# Notebook: an antibody Fv on an autophagy-related protein from Paramecium

The surface covered by the binder is mostly greasy and aromatic, built from a helix and a neighbouring strand, with loops at its edges that add polar and charged groups. It belongs to an autophagy-related protein from Paramecium, and the sequence used may be a single domain of it. The binder is an antibody Fv, made of a heavy-chain variable domain (VH) and a light-chain variable domain (VL).

Structures and outcomes alike were computed, not measured: each effect reported here rests on an interface score from a structure prediction model.

Target sequence: MFQTKTKQKSFRELHTVQERQAIFKDKISHYPDMIPVILEKHPKSKIQHLNKQLYFLPQNIDIYFRMIQFRDTIKSTLQISSKQSLYFHIGNQVLPEDIKLADIYEKKKDSEDGFLYITFSDLEVFGFNSN

Starting design: VH: QVQLQQSGAELARPGASVKLSCKASGYAFEFYFMQWLKQRPGQGLEWIGAIFAYFGFTKFTQKFKDKATLTADKSSTTAYMQLSSLASEDSAVYYCARPHRKNPAFAYWGQGTTLTVSS VL: QAVVTQESALTTSPGETVTLTCRSSTGAVTTSNYANWVQEKPDHLFTGLIGGTSNRVPGVPARFSGSLIGDKAALIITGAQTEDEAIYFCALLYNMILVFGGGTKLTVL

Predicted starting complex, target first:
């Protein structure tokens, strides 16, 4: 679960644009009804890294899933206290808890590779733009 | 060809527990909510809750939150519902159902499992 | 908990248009309630018809449509057929919880 010694390379550091495009095409062919998300720790955050960067979130499932449920799931995966604050960002914007994933995906997906890049942090606001 | 195959009829005593199953095939099991519904004889439907196996996320109608436990086994693509502290009002047909891939409609249904609670 | 109310029974004739309604105890039904319509035929044969107010499940006949009418969700059967005789349930979403109505028994004479 934890990575305690080595800084985890970002998805963009691990893969060229061409490689990311190929991964996207492959994954969308298998999971066409999902939103492909790259979820990474903000570099300034002291929270642990996740051991997995690529996640699939339901598209157009308005009944059961909002960002607050995703946050609670990630807290559980990181094995951190329910009282520990966790925030999600796209670029320098904090995501609202009740946002619909399909709406944010179409507006904020990466124009080159199609993934939605989200960072998580124990801090709601950072002193600089780190995207 | 999405298929949901539920376990067979159950007969139980009051106070016991039972675990019902819903075996899924024909789709990527962990990426769709599995919903559970109850229909008592001669009565309408009640929504019990749902599970999203990819995260293990569950949600329940308040009436059922202490009655039902939802789990899923990704390797066998099987969803489970355990009902505890059984009483006569738990006698019903229980359904699993999966939404349509793009909207929340109840597109795919299991055949139902009849539970009879009697002393 | 919210209460969802439907007509207990309706009668129509083949070829007529019939509208089934779904009322919420909490106020006007909106698209945020994601109204669902489900058909039950004899021997517990369930078929999902409509989800998210108006989205027809693929394979459901075009005579079935869903909308909001006034403060209610509605299932409209345009040109009812004898095989449409069934019980129709609606369900409304409240804070990630679905609540079913009592069902409308539709008779087609």
């Amino acid at each position: 679960m934890f990575q305690t010694k080595t800084k985890q390379k970002s998805f963009r550091e691990l893969h060229t644009v061409q490689e990311r495009q190929a991964i996207f095409k492959d994954k969308i062919s298998h999971y066409p009804d999902m939103i492909p998300v790259i979820l990474e720790k903000h570099p300034k955050s002291k929270i642990q890294h996740l051991n997995k960067q690529l996640y699939f979130l339901p598209q157009n499932i308005d009944i059961y899933f909002r960002m607050i449920q995703f946050r609670d799931t990630i807290k559980s995966t990181l094995q951190i206290s329910s009282k520990q604050s966790l925030y999600f960002h796209i670029g320098n914007q904090v995501l609202p808890e009740d946002i619909k994933l399909a709406d944010i995906y179409e507006k904020k997906k990466d124009s080159e590779d199609g993934f939605l890049y989200i960072t998580f942090s124990d801090l709601e606001v950072f002193g600089f733009n780190s995207n | 060809q999405v298929q949901l195959q539920q376990s067979g009829a159950e007969l139980a005593r009051p106070g016991a527990s039972v675990k019902l199953s819903c075996k899924a095939s024909g789709y990527a099991f962990e990426f769709y909510f599995m919903q559970w519904l109850k229909q008592r004889p001669g009565q309408g439907l009640e929504w019990i809750g749902a599970i999203f196996a990819y995260f293990g996320f569950t949600k329940f109608t308040q009436k059922f939150k202490d009655k039902a436990t939802l789990t899923a086994d990704k390797s066998s693509t099987t969803a489970y519902m355990q009902l505890s502290s059984l009483a006569s009002e738990d006698s019903a047909v229980y359904y699993c159902a999966r939404p349509h891939r793009k909207n929340p409609a109840f597109a795919y249904w299991g055949q139902g499992t009849t539970l009879t609670v009697s002393s | 908990q919210a209460v969802v109310t439907q007509e207990s029974a309706l009668t129509t004739s083949p070829g007529e248009t019939v509208t089934l309604t779904c009322r919420s105890s909490t106020g006007a039904v909106t698209t945020s309630n994601y109204a669902n319509w489900v058909q039950e035929k004899p021997d517990h044969l369930f078929t999902g018809l409509i989800g998210g107010t108006s989205n027809r499940v693929p394979g459901v006949p075009a005579r079935f449509s869903g909308s909001l009418i006034g403060d209610k969700a509605a299932l409209i059967i345009t040109g009812a057929q004898t095989e449409d005789e069934a019980i129709y349930f609606c369900a409304l979403l409240y804070n990630m919880i679905l609540v079913f109505g009592g069902g409308t028994k539709l008779t087609v004479l």

Residues are numbered sequentially along each chain as shown, not by an antibody scheme.

In the starting model, VH covered most of the site. Phe55 in CDR-H2 sat among target Leu57, Phe65, Phe70 and Thr73, while Phe33 in CDR-H1 and Phe57 in CDR-H2 both met target Tyr64. At the edges, VH Tyr54 hydrogen-bonded to target Lys52, and VH Arg101 in CDR-H3 formed a salt bridge with target Asp33. VL contributed Leu93 and Met96 from CDR-L3, both against target Ile63. This starting design was the first reference. Each design below was compared with the reference of the moment, which changed only where stated.

## VH p.Tyr54Phe

This replacement in CDR-H2 was expected to reduce affinity, and the reference stayed as it was. Tyr54 had hydrogen-bonded to target Lys52 and packed against target Tyr55. The new Phe54 could not be placed with confidence, so its contacts cannot be read. Phenylalanine is tyrosine without the hydroxyl, and the likely cost was having no polar group to offer the lysine.

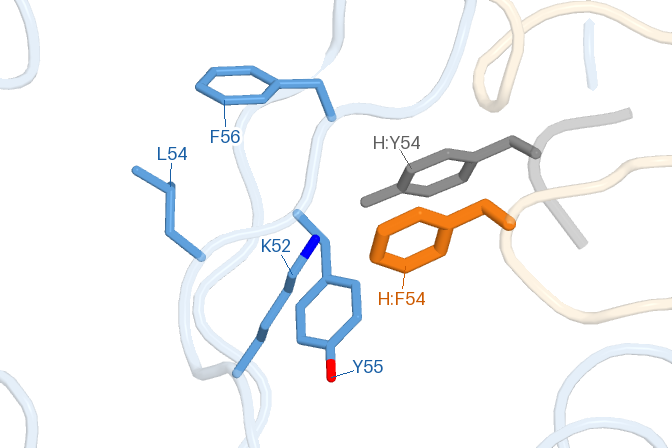
VH p.Tyr54Phe near target Lys52, Leu54, Tyr55 and Phe56, with the old side chain in gray, the new one in orange and the target's residues in blue. Dashes in these pictures mark polar contacts in a single prediction; the text follows the consensus of the predictions, so the two can differ.

## VH p.Phe33His/p.Phe57Tyr with VL p.Leu98Gly

Predicted affinity was lower for this triple replacement, which was not kept. In the reference, VH Phe33 packed on target Ile61 and Tyr64, VH Phe57 lay against target Tyr64 and Gln69, and VL Leu98 only grazed Tyr64. None of the three new residues had a reliable modelled position. The changes made the surface facing Tyr64 more polar or smaller, which may have weakened it, but the design cannot show which replacement mattered.

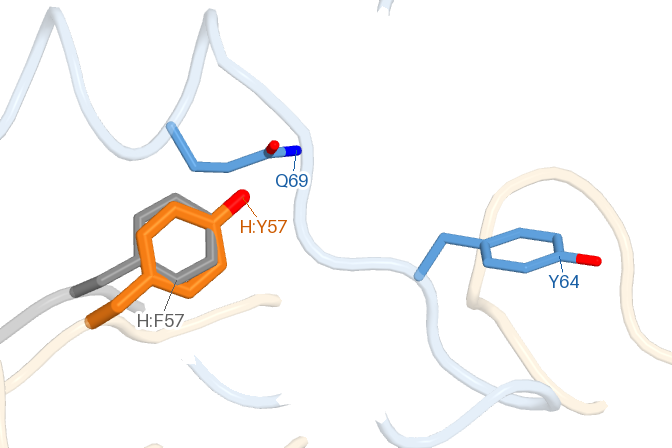
VH p.Phe57Tyr beside target Tyr64 and Gln69.

## VH p.Phe33Trp

Tested alone, this CDR-H1 replacement was predicted to diminish binding, and the reference was retained. Phe33 had packed on target Ile61 and Tyr64. Tryptophan is also aromatic and hydrophobic but larger, and the model gave it no trustworthy placement. The inference is that the space here did not readily admit the extra bulk.

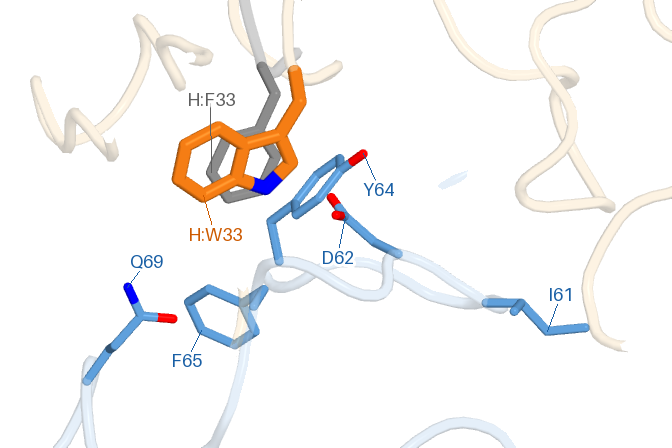
VH p.Phe33Trp near target Ile61, Asp62, Tyr64, Phe65 and Gln69.

## VH p.Phe55Leu with VL p.Leu93Glu

Predicted affinity was about level with the reference, so neither replacement was carried forward. VH Leu55 kept the packing on target Phe65 and Phe70 but not that on Leu57 or Thr73. VL Glu93 still lay against target Ile63, although a charged side chain is a poor chemical match for isoleucine. Elsewhere, VH Phe33 reached Phe65 and VH Phe57 let go of Tyr64. Any separate effects of the two edits could have cancelled out.

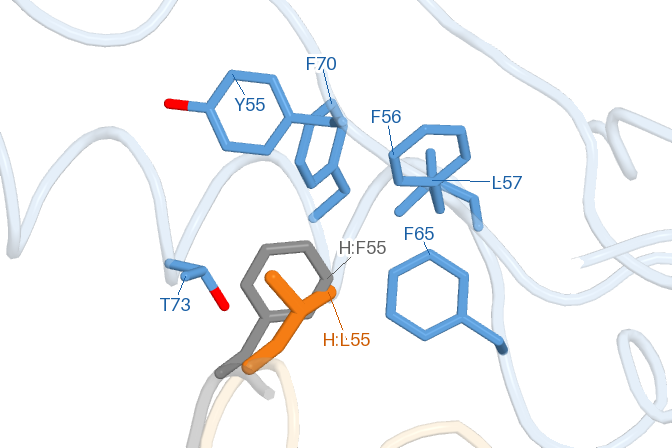
VH p.Phe55Leu among target Tyr55, Phe56, Leu57, Phe65, Phe70 and Thr73.

## VL p.Tyr34Met

This CDR-L1 replacement left predicted affinity essentially unchanged, and it was set aside. Tyr34 had no steady contact with the target in the reference, so there was little to lose. Met34 did pack on target Ile63, a sensible pairing of two hydrophobic side chains, yet the added contact brought no predicted gain.

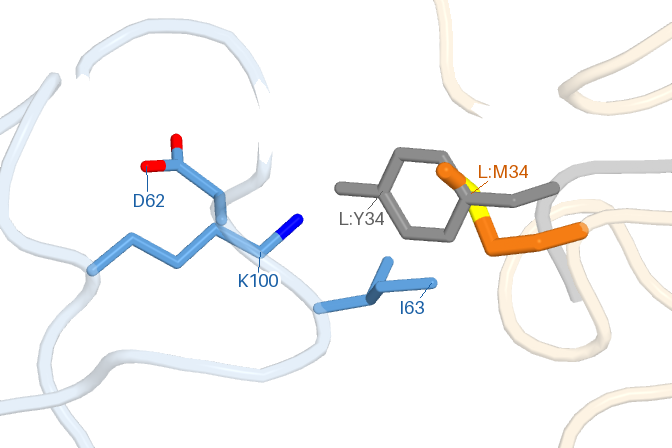
VL p.Tyr34Met near target Asp62, Ile63 and Lys100.

## VH p.Phe33Val with VL p.Tyr34Pro

No clear change in affinity was predicted, and the reference stood. VH Val33 kept the packing on target Ile61 and Tyr64 despite being smaller than phenylalanine. VL Pro34, like the tyrosine before it, had no steady target contact. VH Phe52 picked up target Phe65, while VH Phe57 gave up Tyr64. The retained hydrophobic packing at position 33 may explain why the smaller side chain was tolerated.

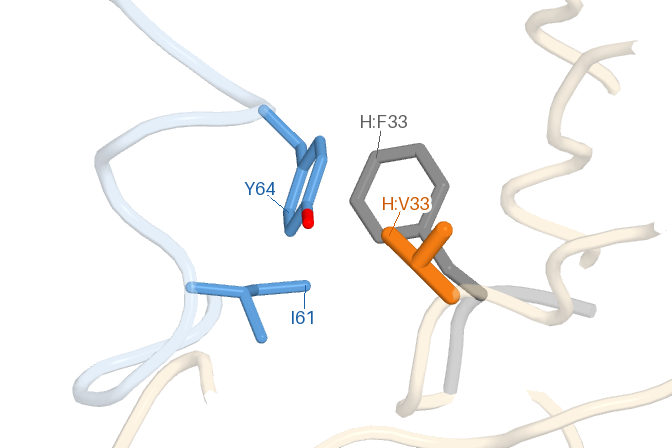
VH p.Phe33Val against target Ile61 and Tyr64.

## VH p.Phe31Leu/p.Tyr54Glu

Predicted affinity increased, and the design became the new reference, carrying both Leu31 and Glu54. Leu31 in CDR-H1 kept its packing on target Tyr31 and Phe56 but dropped Met34. Glu54 replaced tyrosine's hydrogen bond to target Lys52 with a salt bridge. Opposite charges make that pairing a plausible source of the gain, but the two replacements came together and their shares are unknown. Nearby, VH Phe52 gained Leu57 and VH Phe55 lost Phe65.

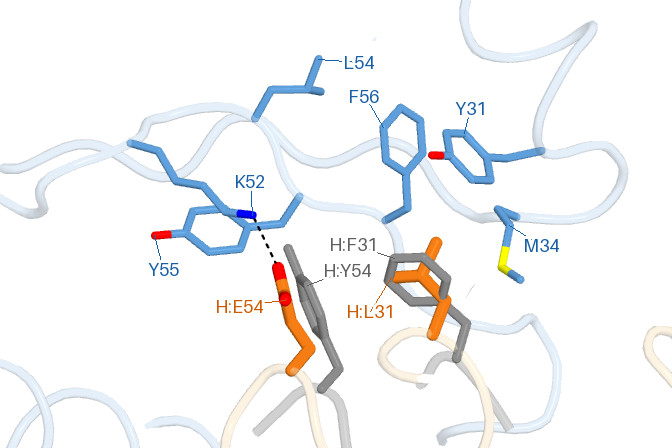
VH p.Phe31Leu/p.Tyr54Glu near target Tyr31, Met34, Lys52, Leu54, Tyr55 and Phe56.

## VL p.Met96Gly

Predicted affinity held about steady after this CDR-L3 replacement, and Met96 was kept. In the current reference it packed on target Tyr64 and Phe65. Glycine has no side chain to do the same, and only brushed Ile63 and Tyr64. VH Phe55 and Phe57 shifted at the same time, gaining Leu39, Ile61 and Phe70 between them and losing Thr73 and Gln69. Those shifts may have offset the missing side chain, though the contacts do not settle it.

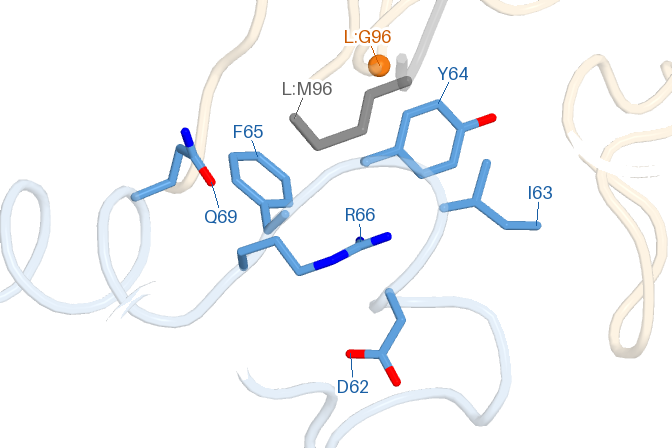
VL p.Met96Gly near target Asp62, Ile63, Tyr64, Phe65, Arg66 and Gln69.

## VH p.Phe33Gln

With this replacement, predicted binding was on a par with the reference, which was left alone. Gln33 exchanged the hydrophobic packing on target Ile61 and Tyr64 for a hydrogen bond to target Asn60. VH Phe52 also reached Phe65, and VH Phe57 reached Phe70 and Thr73. A polar side chain suits asparagine, and this new bond may have made up for the packing that was lost.

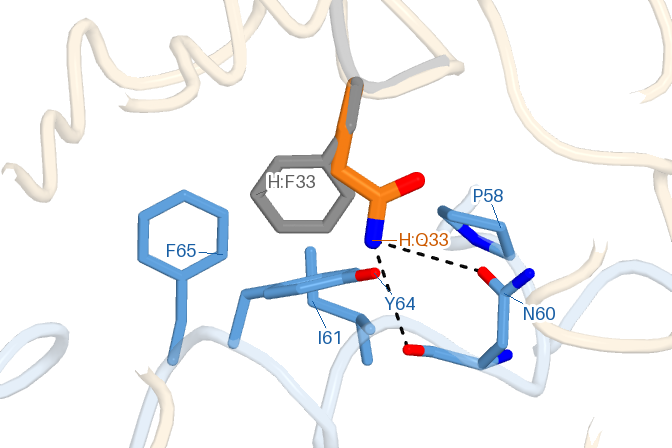
VH p.Phe33Gln near target Pro58, Asn60, Ile61, Tyr64 and Phe65.

## VH p.Pro104Asn with VL p.Tyr34Phe

A large drop in affinity was predicted, and neither replacement was adopted. In the reference, VH Pro104 in CDR-H3 and VL Tyr34 in CDR-L1 both packed on target Ile63. Neither new side chain was placed with confidence. Asparagine is more polar than proline and less suited to isoleucine, which may have contributed. Phenylalanine remains hydrophobic, so its part is harder to guess, and the pair was never separated.

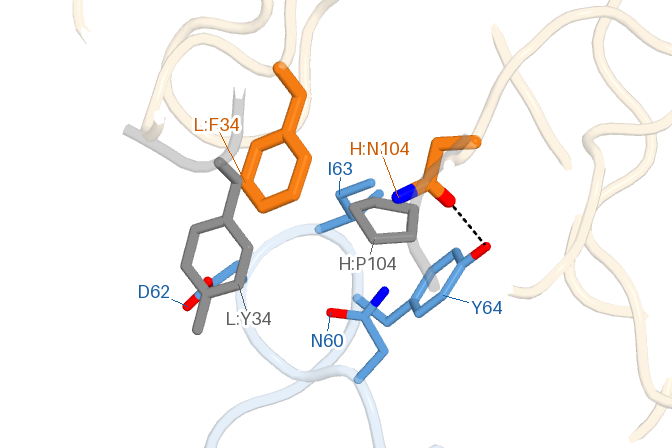
VH p.Pro104Asn and VL p.Tyr34Phe near target Asn60, Asp62, Ile63 and Tyr64.

## VL p.Leu93Val

This single CDR-L3 replacement was predicted to boost binding, and Val93 entered the reference. Both the old leucine and the new valine packed on target Ile63. Around them, VH Gln35 gained packing on Tyr64, while VH Pro104 lost its contact with Ile63. Valine is smaller but still hydrophobic, and may simply fit better here. The contacts alone do not explain the improvement.

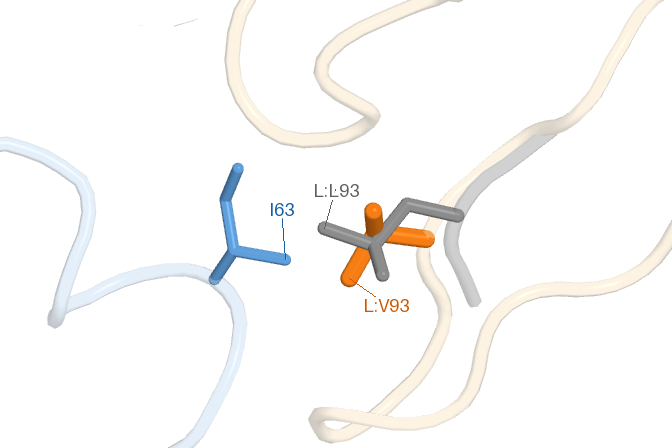
VL p.Leu93Val against target Ile63.

## VL p.Met96Asn

Predicted affinity was higher with this lone replacement, so Asn96 joined the reference. Met96 had packed on target Ile63, Tyr64, Phe65 and Gln69. Asn96 kept all of that packing except Gln69, and its side chain added hydrogen bonds to the target backbone at Asp62 and Ile63. VL Leu98 also came to rest on Tyr64. The likely advantage is a polar group that can bond to the backbone, something neither methionine nor the earlier glycine had in its side chain.

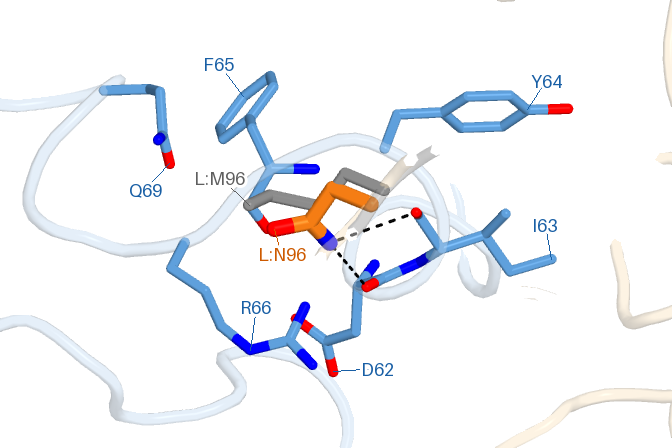
VL p.Met96Asn near target Asp62, Ile63, Tyr64, Phe65, Arg66 and Gln69.

## VH p.Phe52Leu/p.Phe55Leu/p.Gly56Asp

The combined CDR-H2 replacement was expected to enhance affinity, and all three residues passed into the reference. Leu52 kept target Pro58 but lost Leu57. Leu55 packed on target Tyr55, Leu57, Phe65 and Phe70, giving up only Thr73 from the phenylalanine's contacts. Asp56, like Gly56, had no steady target contact. VH Glu54 gained a side-chain hydrogen bond to the target backbone at Phe56. Leucine's smaller hydrophobic side chain may suit this patch, but the gain belongs to the set and not to any one member.

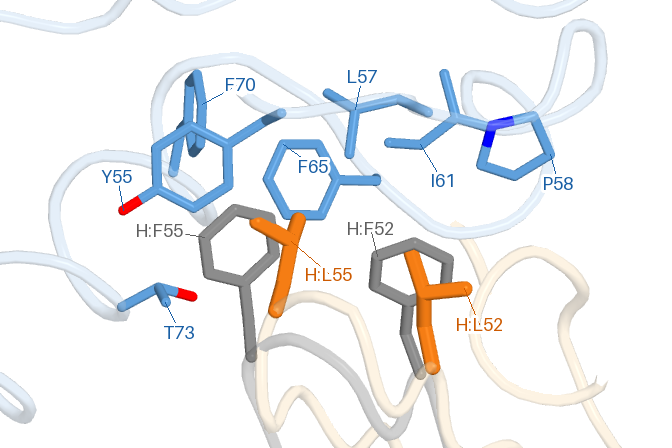
VH p.Phe55Leu and p.Phe52Leu near target Tyr55, Leu57, Pro58, Ile61, Phe65, Phe70 and Thr73.

## VH p.Tyr32Phe/p.Pro99Glu/p.Arg101His

Predicted affinity barely moved, and the reference kept its original residues at these positions. Phe32 packed on target Met34, as Tyr32 had, and also on Tyr31. Glu99 hydrogen-bonded to target Asn60 and Tyr64, where Pro99 had only packed on Asn60. Against this, His101 merely skimmed target Asp33, which Arg101 had held by a salt bridge, and the backbones of VH His100 and Lys102 lost their hydrogen bonds to Asn60. These gains and losses may have balanced.

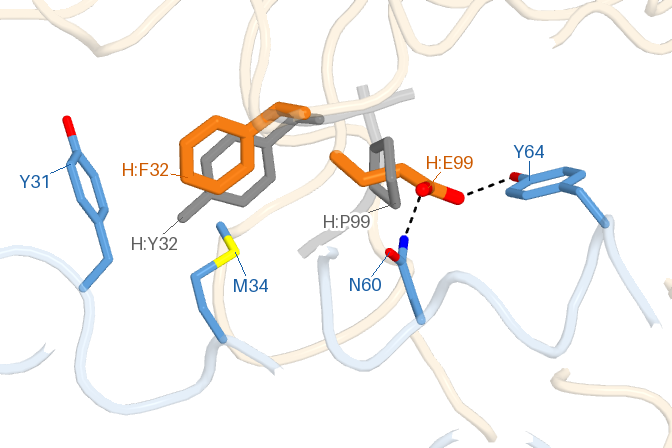
VH p.Pro99Glu and p.Tyr32Phe near target Tyr31, Met34, Asn60 and Tyr64.

## VH p.Ala28Ser/p.Tyr32Phe/p.Pro99Glu

Predicted affinity was far lower for this set, which was rejected. Ser28 in CDR-H1 added a hydrogen bond to target Tyr31 while still packing on it. Phe32 kept Met34, and Glu99 again bonded to Asn60 and Tyr64. As in the previous design, the backbone hydrogen bonds from VH His100 and Lys102 to Asn60 disappeared. That loss was common to both designs, so it cannot by itself account for the much larger penalty here. The contacts leave the result unexplained.

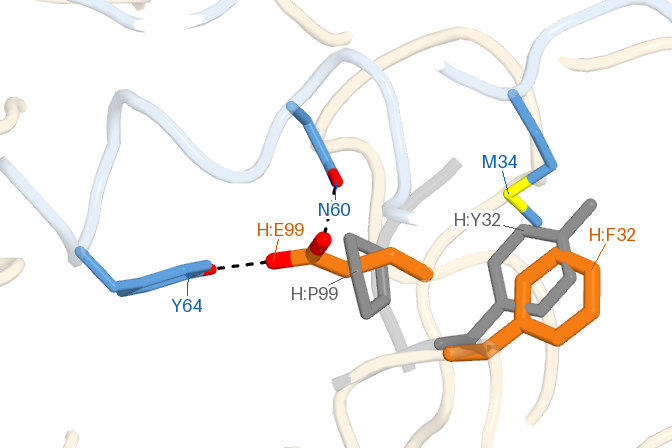
VH p.Pro99Glu and p.Tyr32Phe near target Met34, Asn60 and Tyr64.

## VH p.Glu54Asp with VL p.Ser32Ala/p.Leu98Ser

This combination was predicted to diminish binding, and the reference was unchanged. VH Asp54 kept the salt bridge with target Lys52 but lost the hydrogen bond to the target backbone at Phe56. VL Ala32 gave up a marginal touch on Lys100, and VL Ser98 lost the packing on Tyr64. Aspartate carries the same charge as glutamate on a shorter side chain, which may explain the partial loss at position 54. The share due to each replacement remains open.

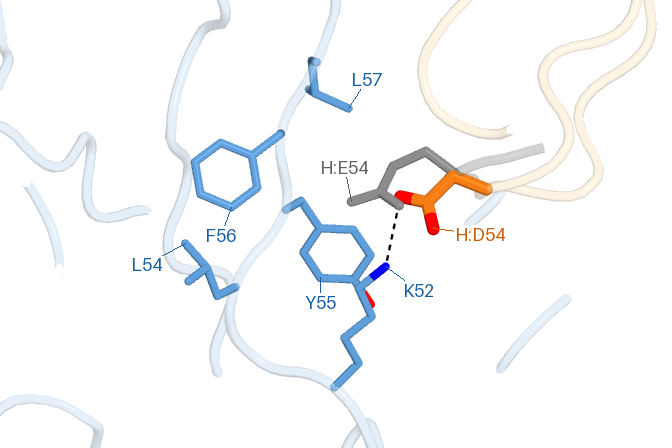
VH p.Glu54Asp near target Lys52, Leu54, Tyr55, Phe56 and Leu57.

## VH p.Glu54Leu/p.His100Gln with VL p.Ser32Ile

A severe loss of affinity was predicted, and none of these replacements was kept. VH Leu54 packed on target Phe56 but could not form the salt bridge with Lys52 or the hydrogen bond to the Phe56 backbone. VH Gln100 lacked the backbone hydrogen bond to Asn60 that His100 had made, and VL Ile32 had no steady contact. Removing the negative charge opposite a lysine is a reasonable part of the explanation, but the three edits were not tested apart.

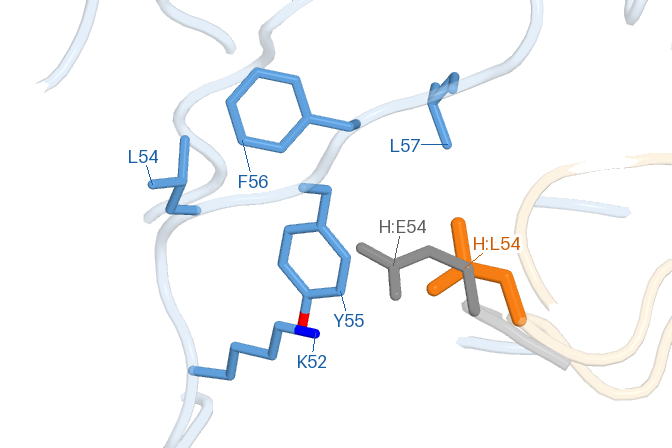
VH p.Glu54Leu near target Lys52, Leu54, Tyr55, Phe56 and Leu57.

## The final design

The best design overall was the last reference, with VH Leu31, Leu52, Glu54, Leu55 and Asp56 and VL Val93 and Asn96. Its predicted affinity was far higher than that of the starting design, and its interface was modelled with confidence.

Final design: VH: QVQLQQSGAELARPGASVKLSCKASGYAFELYFMQWLKQRPGQGLEWIGAILAELDFTKFTQKFKDKATLTADKSSTTAYMQLSSLASEDSAVYYCARPHRKNPAFAYWGQGTTLTVSS VL: QAVVTQESALTTSPGETVTLTCRSSTGAVTTSNYANWVQEKPDHLFTGLIGGTSNRVPGVPARFSGSLIGDKAALIITGAQTEDEAIYFCALVYNNILVFGGGTKLTVL

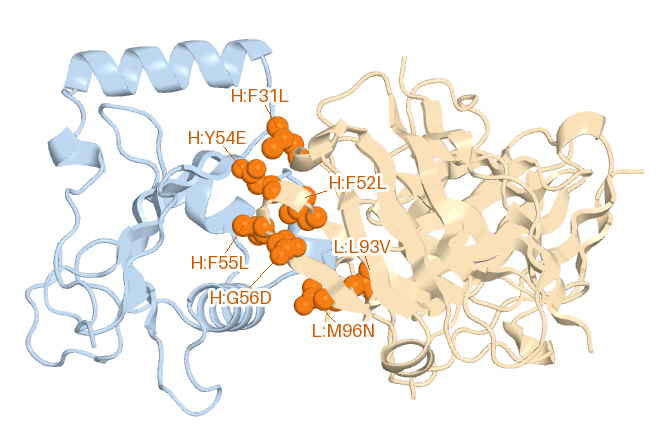
The whole final complex, with the target in pale blue, the binder in pale orange and the side chains that differ from the start as orange spheres.

## What this target wants from a binder

The predictions favor a negatively charged side chain at VH 54, opposite target Lys52. Glutamate was in every improved reference from its arrival onward, and its side chain also came to bond the Phe56 backbone. Phenylalanine alone was predicted to be worse there, while the aspartate and leucine designs also fell short, though in company with other edits.

Over target Tyr55, Leu57, Phe65 and Phe70, the predictions favor hydrophobic side chains, with leucine at VH 55 performing well as part of a set. VH 33 tolerated phenylalanine, valine or glutamine, but tryptophan looked too large.

Around target Ile63, a compact hydrophobic residue is favored at VL 93, where valine helped on its own. At VL 96, asparagine also helped on its own, by pairing packing with hydrogen bonds to the backbone of Asp62 and Ile63. VH Pro104 and VL Tyr34 are best not changed together to asparagine and phenylalanine.

In CDR-H3, the final model keeps Arg101 and Lys102 in salt bridges with target Asp33, and the backbones of His100 and Lys102 bonded to Asn60. Added hydrogen bonds from Glu99 did not improve the prediction in either design that had them, so new polar contacts should not be assumed to repay what they displace.